Binder design against inorganic diphosphatase from Deefgea

Target: MNTIALTSQLAVTCIIEQPRHEAFRVRYDPATGLFKRTEAHSLPHARKFQGDYGWIANSGTPPEPHFDVYVFTDIKHSPGMKVRANIAGMFFKSDGDHKFVAVADDIISAYGILDINLPNLPTKLRENIEGVYPDLYPGESWLNAEQAIAFLNNNLPESGDLN

Starting minibinder: MTSEEVVRLVAGAGLATIVAEVATFQFTLFREQGPDSVPEARRLLRRVAKRNGIPYATLYYLVKRERKEVAREYHARVRRR

Structure prediction before any mutation:
Amino acid sequence: MNTIALTSQLAVTCIIEQPRHEAFRVRYDPATGLFKRTEAHSLPHARKFQGDYGWIANSGTPPEPHFDVYVFTDIKHSPGMKVRANIAGMFFKSDGDHKFVAVADDIISAYGILDINLPNLPTKLRENIEGVYPDLYPGESWLNAEQAIAFLNNNLPESGDLN
Amino acid sequence: MTSEEVVRLVAGAGLATIVAEVATFQFTLFREQGPDSVPEARRLLRRVAKRNGIPYATLYYLVKRERKEVAREYHARVRRR
Repeated sequence: MNTIALTSQLAVTCIIEQPRHEAFRVRYDPATGLFKRTEAHSLPHARKFQGDYGWIANSGTPPEPHFDVYVFTDIKHSPGMKVRANIAGMFFKSDGDHKFVAVADDIISAYGILDINLPNLPTKLRENIEGVYPDLYPGESWLNAEQAIAFLNNNLPESGDLN
Repeated sequence: MTSEEVVRLVAGAGLATIVAEVATFQFTLFREQGPDSVPEARRLLRRVAKRNGIPYATLYYLVKRERKEVAREYHARVRRR
């Protein structure tokens, strides 16, 4: 029997740092183990991103090396909650502070998403995340799911190893 | 300048110099080559970390932080033109 895997899919656990509804930047404070609201404005909130911001759990924990992720979701989450989501792409930034994009199950269901892949997401969602970073400096680009998954797999700590 | 030249340039230098030189070079690679630069950028970081006895994760974080500042200053300068 031959099963053809036509899509690159990778589900990850995302730790929510900055919930959608919070207008101020929330940061994980390692000294207390708590998530603290700051006086700075939240970029994803200001840009009306349809979801939460945080990091990929198995990539590390702030302030240590880790990978940041924007998670499409309509479910209300609190800082520290874990959300399972599928990697759809990433924004390759010229400063190297790349941002992954993931889609939680509630959004997959609500939009009937068959291809969890940034270029093929419903137009509303694609434009929503692209609106968070409307400027493309030289060298910057939005990478598709296959590219993002490859990047993640090649740069995740394998038993604590980071690239 | 090449990645190998950077490795030689920073060999035995102080940590701040190492971080600044690697960050500036990686920013240039990312800006000029985009995602295709990732394997070279990663190899450079590993070589520098190993040669100078710096834990890879420590150098990775310091370089990333510095690279963000390098990029910010570059982009601000370009906008003023």

All structures and binding outcomes described here come from computation, and none has been measured.

Step 1. H75D and R79F change the binder's fourth helix, where H75 rests against target Y137, and R79 hydrogen-bonds to Y137 and forms a salt bridge with target D135. The variant is a poorer predicted binder, so the starting design remains the incumbent. Both new residues touch Y137, but the salt bridge and hydrogen bond are gone, as is binder R31's backbone bond to target G139. Removing a positive charge and adding a negative one near D135 probably suits this acidic spot badly.

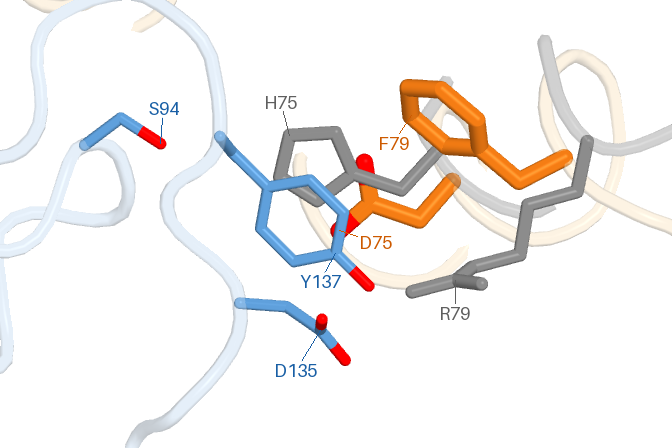
H75D and R79F near target S94, D135 and Y137, with old side chains in gray, new ones in orange and target residues in blue. The close-ups each come from a single predicted structure, whose polar contacts are dashed; the text counts only contacts that most of the models share.

Step 2. K68R, A71G and R79Q all fall in helix 4. K68 lies against target D95 and pairs with D97, A71 touches D95, and R79 holds target D135 and Y137. The predicted effect is strongly negative, and the incumbent stays. No reliable binding arrangement emerges. Glycine may loosen the helix and glutamine cannot form a salt bridge, but their effects are not separable.

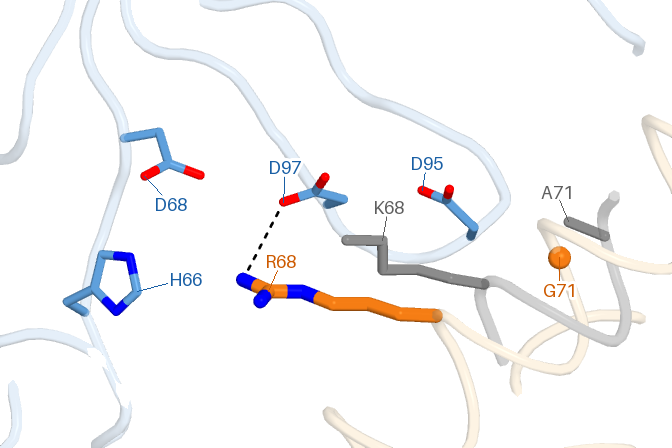
K68R and A71G with target H66, D68, D95 and D97.

Step 3. R79K replaces the arginine bonded to target D135 and Y137, and R81Q changes the binder's last residue, which has no stable contact. This design is expected to be a stronger binder and becomes the incumbent. K79 only grazes D135, and Q81 stays clear of the target. Lysine keeps a positive charge near the aspartate, but the contacts do not explain the gain.

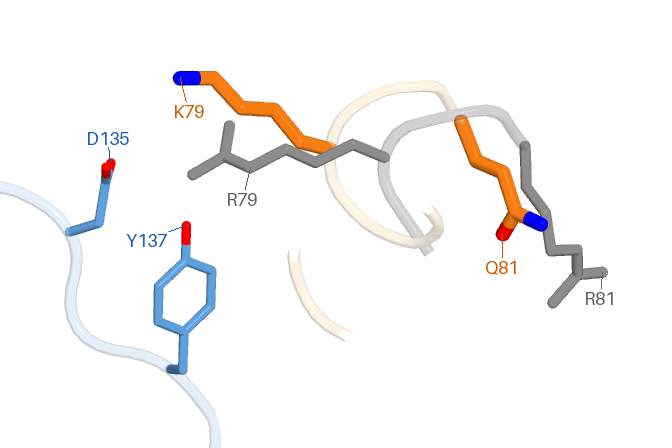
R79K and R81Q with target D135 and Y137.

Step 4. A71L enlarges the helix 4 alanine that sits against target D95. It is expected to hurt badly and is dropped. The binder no longer docks convincingly. Since this is the only substitution, the likely reading is that the helix lies too close to D95 to admit a large, nonpolar side chain.

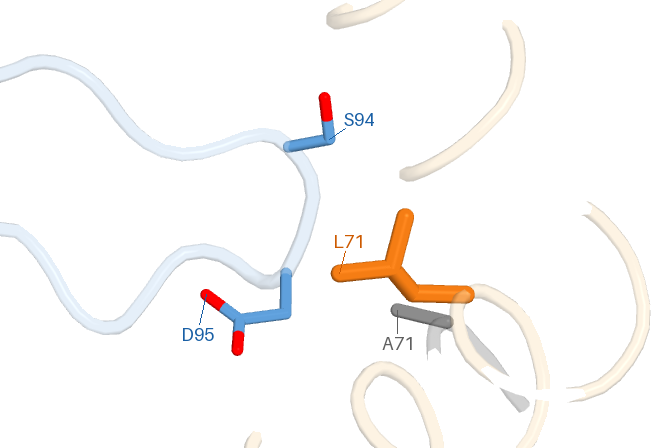
A71L beside target S94 and D95.

Step 5. R31Y and A71I come together. R31, in helix 2, leans on target P138 and shares a backbone hydrogen bond with G139, while A71 meets target D95. The result is a far poorer predicted binder, and neither is kept. Its placement on the target is uncertain. Isoleucine plausibly crowds D95 as leucine seems to, though the tyrosine may contribute.

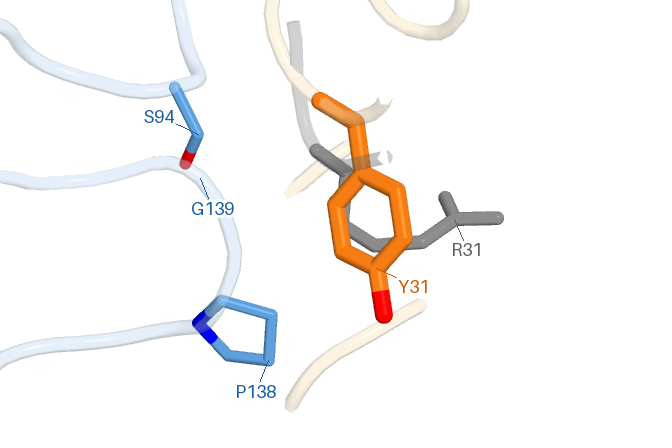
R31Y with target S94, P138 and G139.

Step 6. R31Y is combined with G34S and K68Y. R31 contacts target P138 and G139, the binder's loop residue G34 skims target F92 and G139, and K68 engages target D95 and D97. The predicted effect is large and negative, leaving the incumbent in place. The binder shifts: Y31 still meets P138, but S34 and Y68 only brush F92 and D95, and the D97 salt bridge is lost. Binder F30 and V38 leave F92, and P35 leaves target L143. New contacts with target P65 and N155 apparently cannot offset the lost charge pair and hydrophobic packing.

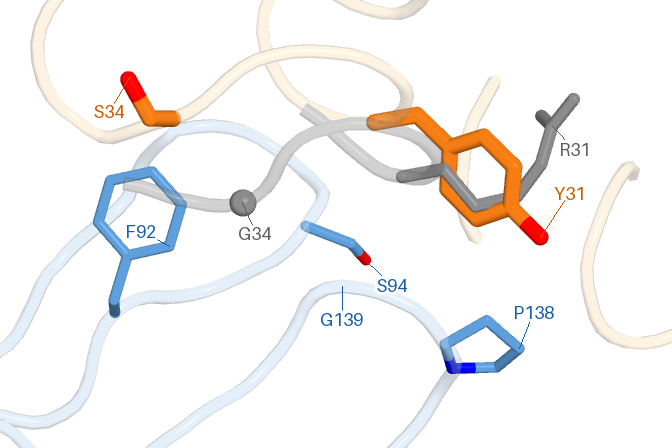
R31Y and G34S with target F92, S94, P138 and G139.

Step 7. A20L alters a helix 2 position with no lasting target contact. Predicted binding is essentially unchanged, and the incumbent keeps its alanine. L20 does not engage the target either, so the extra hydrophobic surface presumably has nothing there to cover.

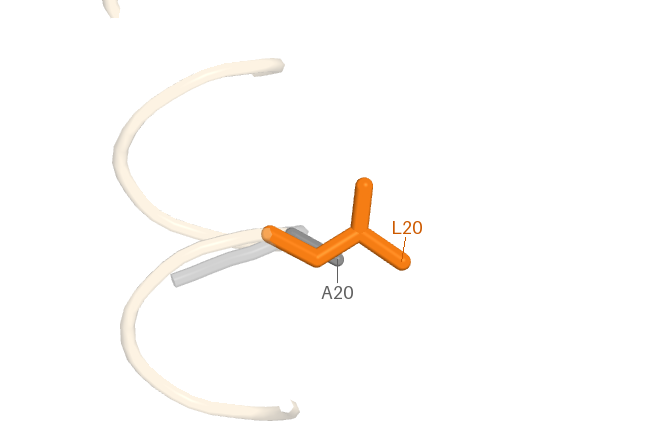
A20L, with no target residue close enough to draw.

Step 8. F30I, P35A and R46H span helices 2 and 3. F30 covers target F92, S94, D95 and G96, P35 sits against target F92 and L143, and R46 has no steady partner in the incumbent. The variant is expected to be a weaker binder and is set aside. A35 keeps the proline's partners and H46 hydrogen-bonds to target D161, but I30 retains only S94, and binder R31 loses its bond to G139. Isoleucine, which branches close to the backbone, may be the wrong shape to reach F92, although the substitution is not tested alone.

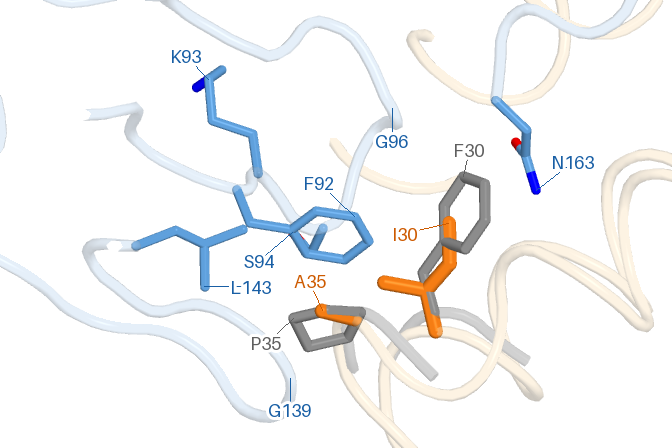
F30I and P35A with target F92, S94, G96 and L143 among the surrounding residues.

Step 9. R42Y, R46K and R67Y replace three arginines. R42 in helix 3 hydrogen-bonds to target N155, R46 has no consistent contact, and R67 in helix 4 lies along target D95 and bonds to its backbone. Together they are expected to hurt severely, and the incumbent stands. No dependable complex is modelled. Rigid, neutral tyrosines probably cannot reproduce the polar contacts of the long, flexible arginines.

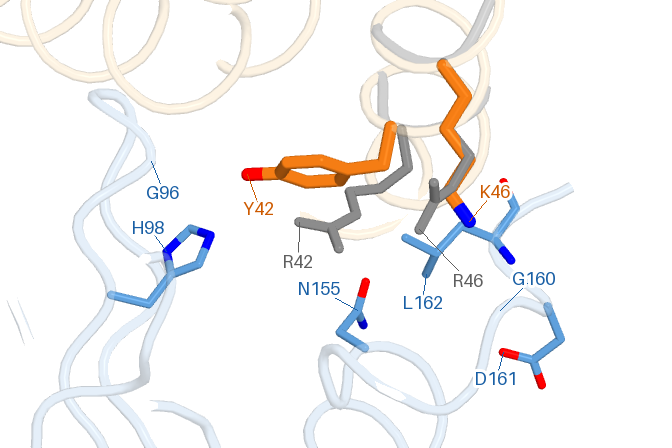
R42Y and R46K, laid onto the incumbent's pose, with nearby target residues including H98, N155 and D161.

Step 10. R42L, A57S and K68P change the binder residues that respectively bond to target N155, touch P65, and contact D95 and D97. A much weaker binder is predicted, so all three are discarded. The model cannot settle on a bound position. Proline is a natural suspect because it disrupts helices and removes the charge facing D97, but leucine also lacks a side-chain donor for N155.

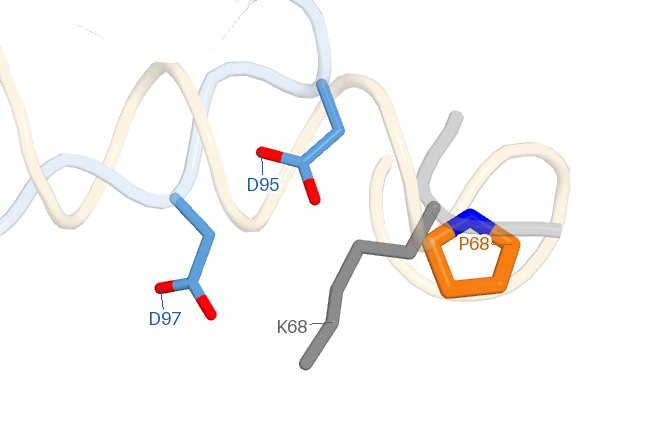
K68P, laid onto the incumbent's pose, with target D95 and D97.

Step 11. G34S, R46M and R67T replace a loop glycine at the edge of target F92 and G139, an arginine without a regular partner, and the arginine bonded to the backbone of target D95. The predicted effect is again sharply negative, and the incumbent is retained. The docking is too uncertain to read contacts from. Threonine is probably too short to make R67's bond, and serine may strain a turn that suits glycine.

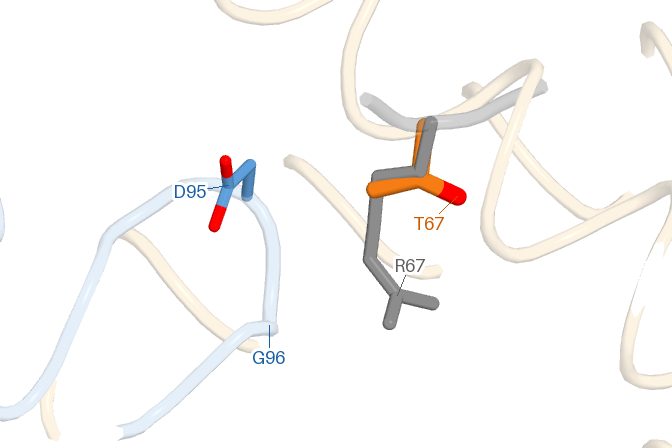
R67T with target D95 and G96.

Step 12. F30W changes the helix 2 ring that lies across target F92 and the S94 to G96 loop. This alone yields a much poorer predicted binder and is not carried forward. No credible bound structure is found. The site probably has too little room for tryptophan's larger double ring.

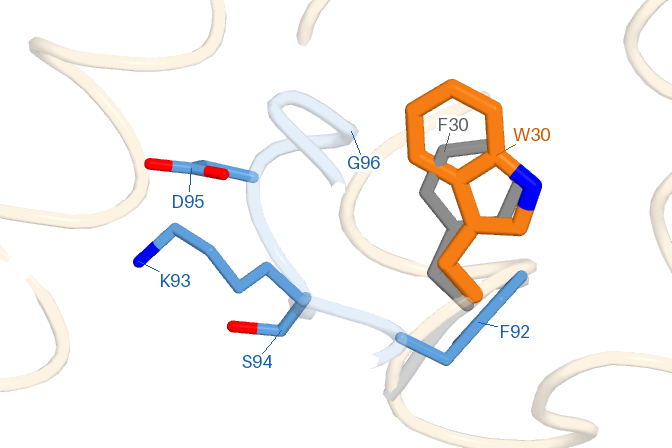
F30W with target residues F92 through G96.

Step 13. A11D and T24S affect binder positions with no steady target contact, while Y61Q replaces a helix 4 tyrosine that just reaches target P63. The predicted effect is positive, and this variant takes over as incumbent. Q61 rests against P63 and hydrogen-bonds to its backbone, while D11 and S24 remain unengaged. Binder R46 pairs with target D161 and Y56 touches it, although the hydrogen bonds from binder R31 and R42 and the contact of A57 with target P65 lapse. Glutamine's flexible amide looks well suited to an exposed loop backbone, but it cannot take sole credit.

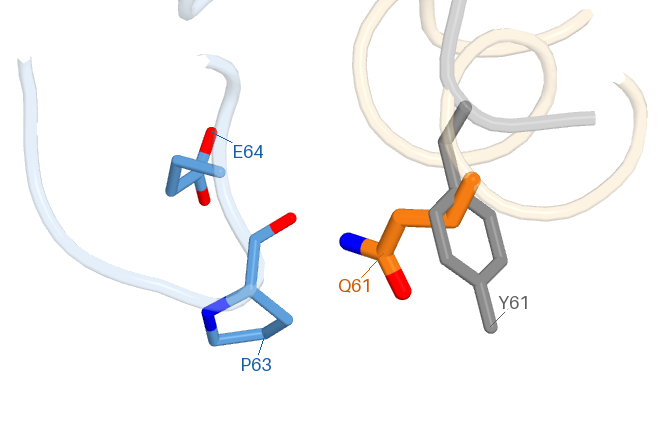
Y61Q beside target P63 and E64.

Step 14. D36E lengthens an acidic side chain in helix 3 that has no stable contact with the target. It is expected to help and joins the incumbent. E36 gains no partner, and binder F30 loses touch with target D95, so the contacts offer no explanation. Glutamate generally favors helices more than aspartate does, which could steady the segment carrying binder P35 and V38.

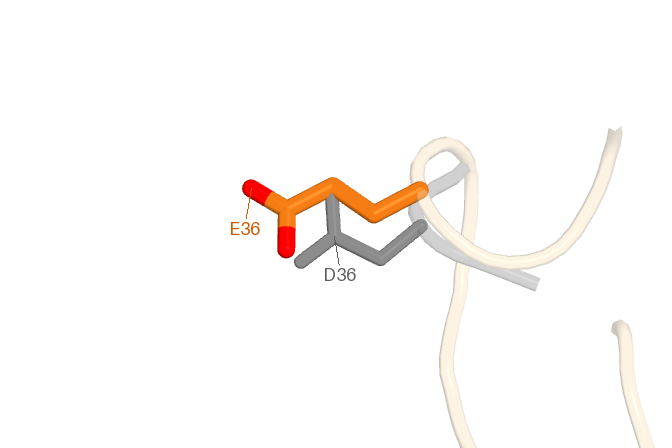
D36E, with no target residue near enough to show.

Step 15. Q26I changes a helix 2 residue with no persistent contact, and Q61Y and K79R restore two starting residues. In the incumbent, Q61 bonds to the backbone of target P63, and K79 now forms a salt bridge with target D135. The variant is expected to be a far weaker binder and is rejected. It has no trustworthy placement on the target. Losing the P63 bond may matter, but the starting design docks with both Y61 and R79, so I26 or the combination is also suspect.

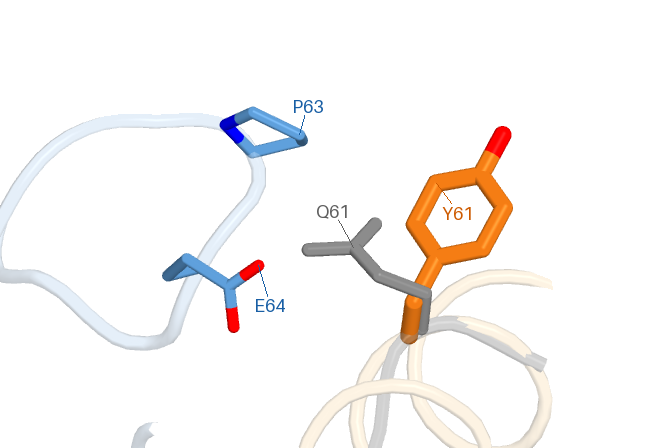
Q61Y, laid onto the incumbent's pose, with target P63 and E64.

Step 16. E21T, F30L and Q33G all lie in helix 2. Only F30 has steady contacts, with target F92, S94 and G96. The combination is a better predicted binder and becomes the new incumbent. L30 keeps F92 and S94 while giving up G96, and neither T21 nor G33 engages the target. Leucine may fit this tight spot more comfortably while still reaching F92, though the other two substitutions could account for the gain.

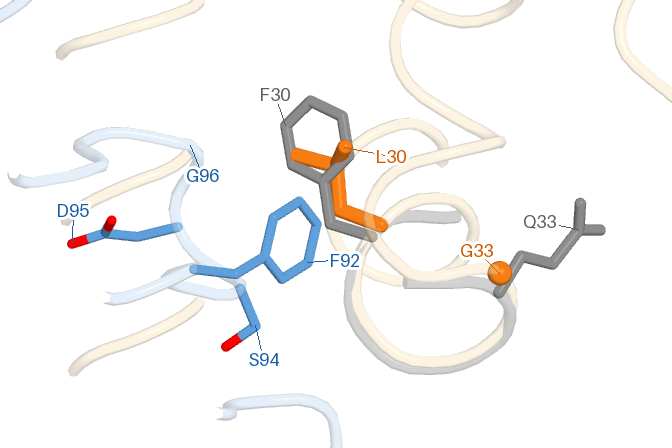
F30L and Q33G with target F92, S94, D95 and G96.

Step 17. L30A trims the binder leucine that contacts target F92 and S94. The change is expected to hurt, so leucine stays. A30 still touches both residues, and binder R67 gains a hydrogen bond to the backbone of S94. A methyl group probably buries too little of F92 to stand in for leucine.

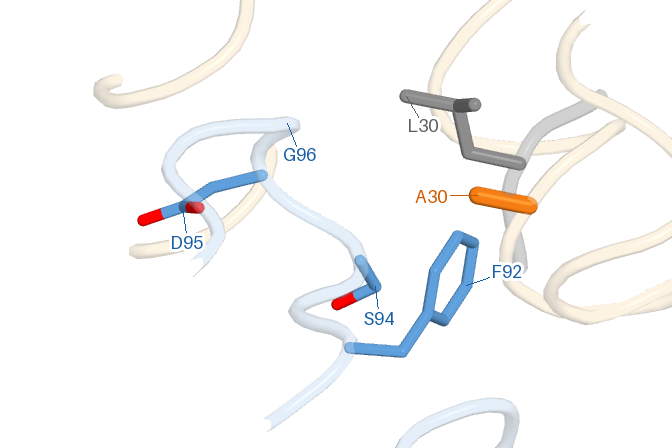
L30A with target F92, S94, D95 and G96.

Step 18. K68R exchanges the lysine that lies against target D95 and D97 and forms a salt bridge with the latter. The predicted effect is neutral, and the incumbent is unchanged. R68 preserves the salt bridge but not the packing, and binder R42 slips off target N155. Charge appears to matter more here than exact shape, which suggests that A71G or R79Q drives the loss in step 2, although that background differs.

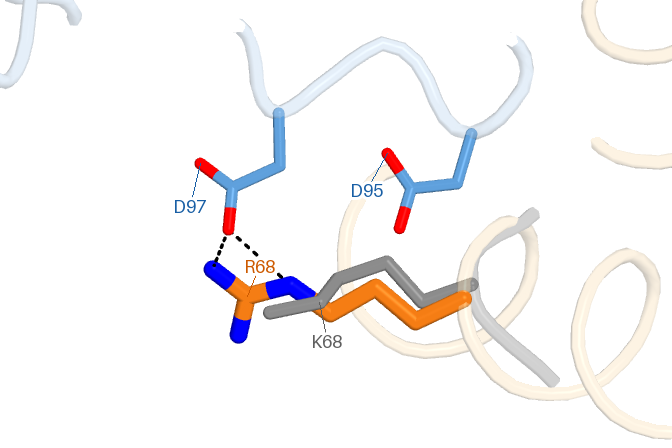
K68R with target D95 and D97.

The best design overall is the one from step 16, carrying A11D, E21T, T24S, F30L, Q33G, D36E, Y61Q, R79K and R81Q. It is a far better predicted binder than the start, and its interface is modelled with confidence.

Final sequence: MTSEEVVRLVDGAGLATIVATVASFQFTLLREGGPESVPEARRLLRRVAKRNGIPYATLYQLVKRERKEVAREYHARVKRQ

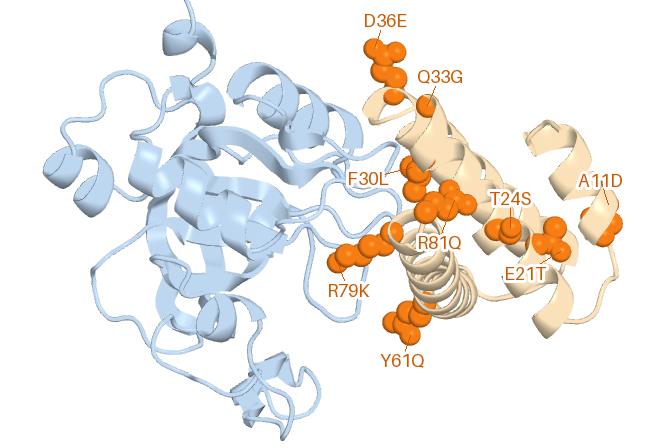
The final complex, with the target in pale blue, the binder in pale orange and side chains that differ from the start as orange spheres.

The predictions favor a binder that covers the target's hydrophobic patch of F92, L143 and F151 with modest nonpolar side chains, here L30, P35 and V38. Binder position 30 does best with a medium-sized residue that reaches F92: tryptophan seems too large, alanine too small, and isoleucine, tried only in combination, misses the ring.

At the target's acidic loops, the predictions favor long, positive side chains: binder R67 at the backbone of D95, lysine or arginine at 68 for D97, and K79 for D135. Position 71 is best left as alanine, close against D95. Around the rim, binder Q61 and R42 bond to the backbones of target P63 and N155, Y60 rests on target P65, F27, R31 and H75 meet target S94, H75 also touches Y137, and R31 and V78 lie against P138.

The predictions argue most directly against added bulk at binder positions 30 and 71. On the weaker evidence of combined substitutions, they also disfavor glycine or proline in the contacting stretch of helix 4, replacing R31 or G34, and removing the positive charge at 42, 67, 68 or 79.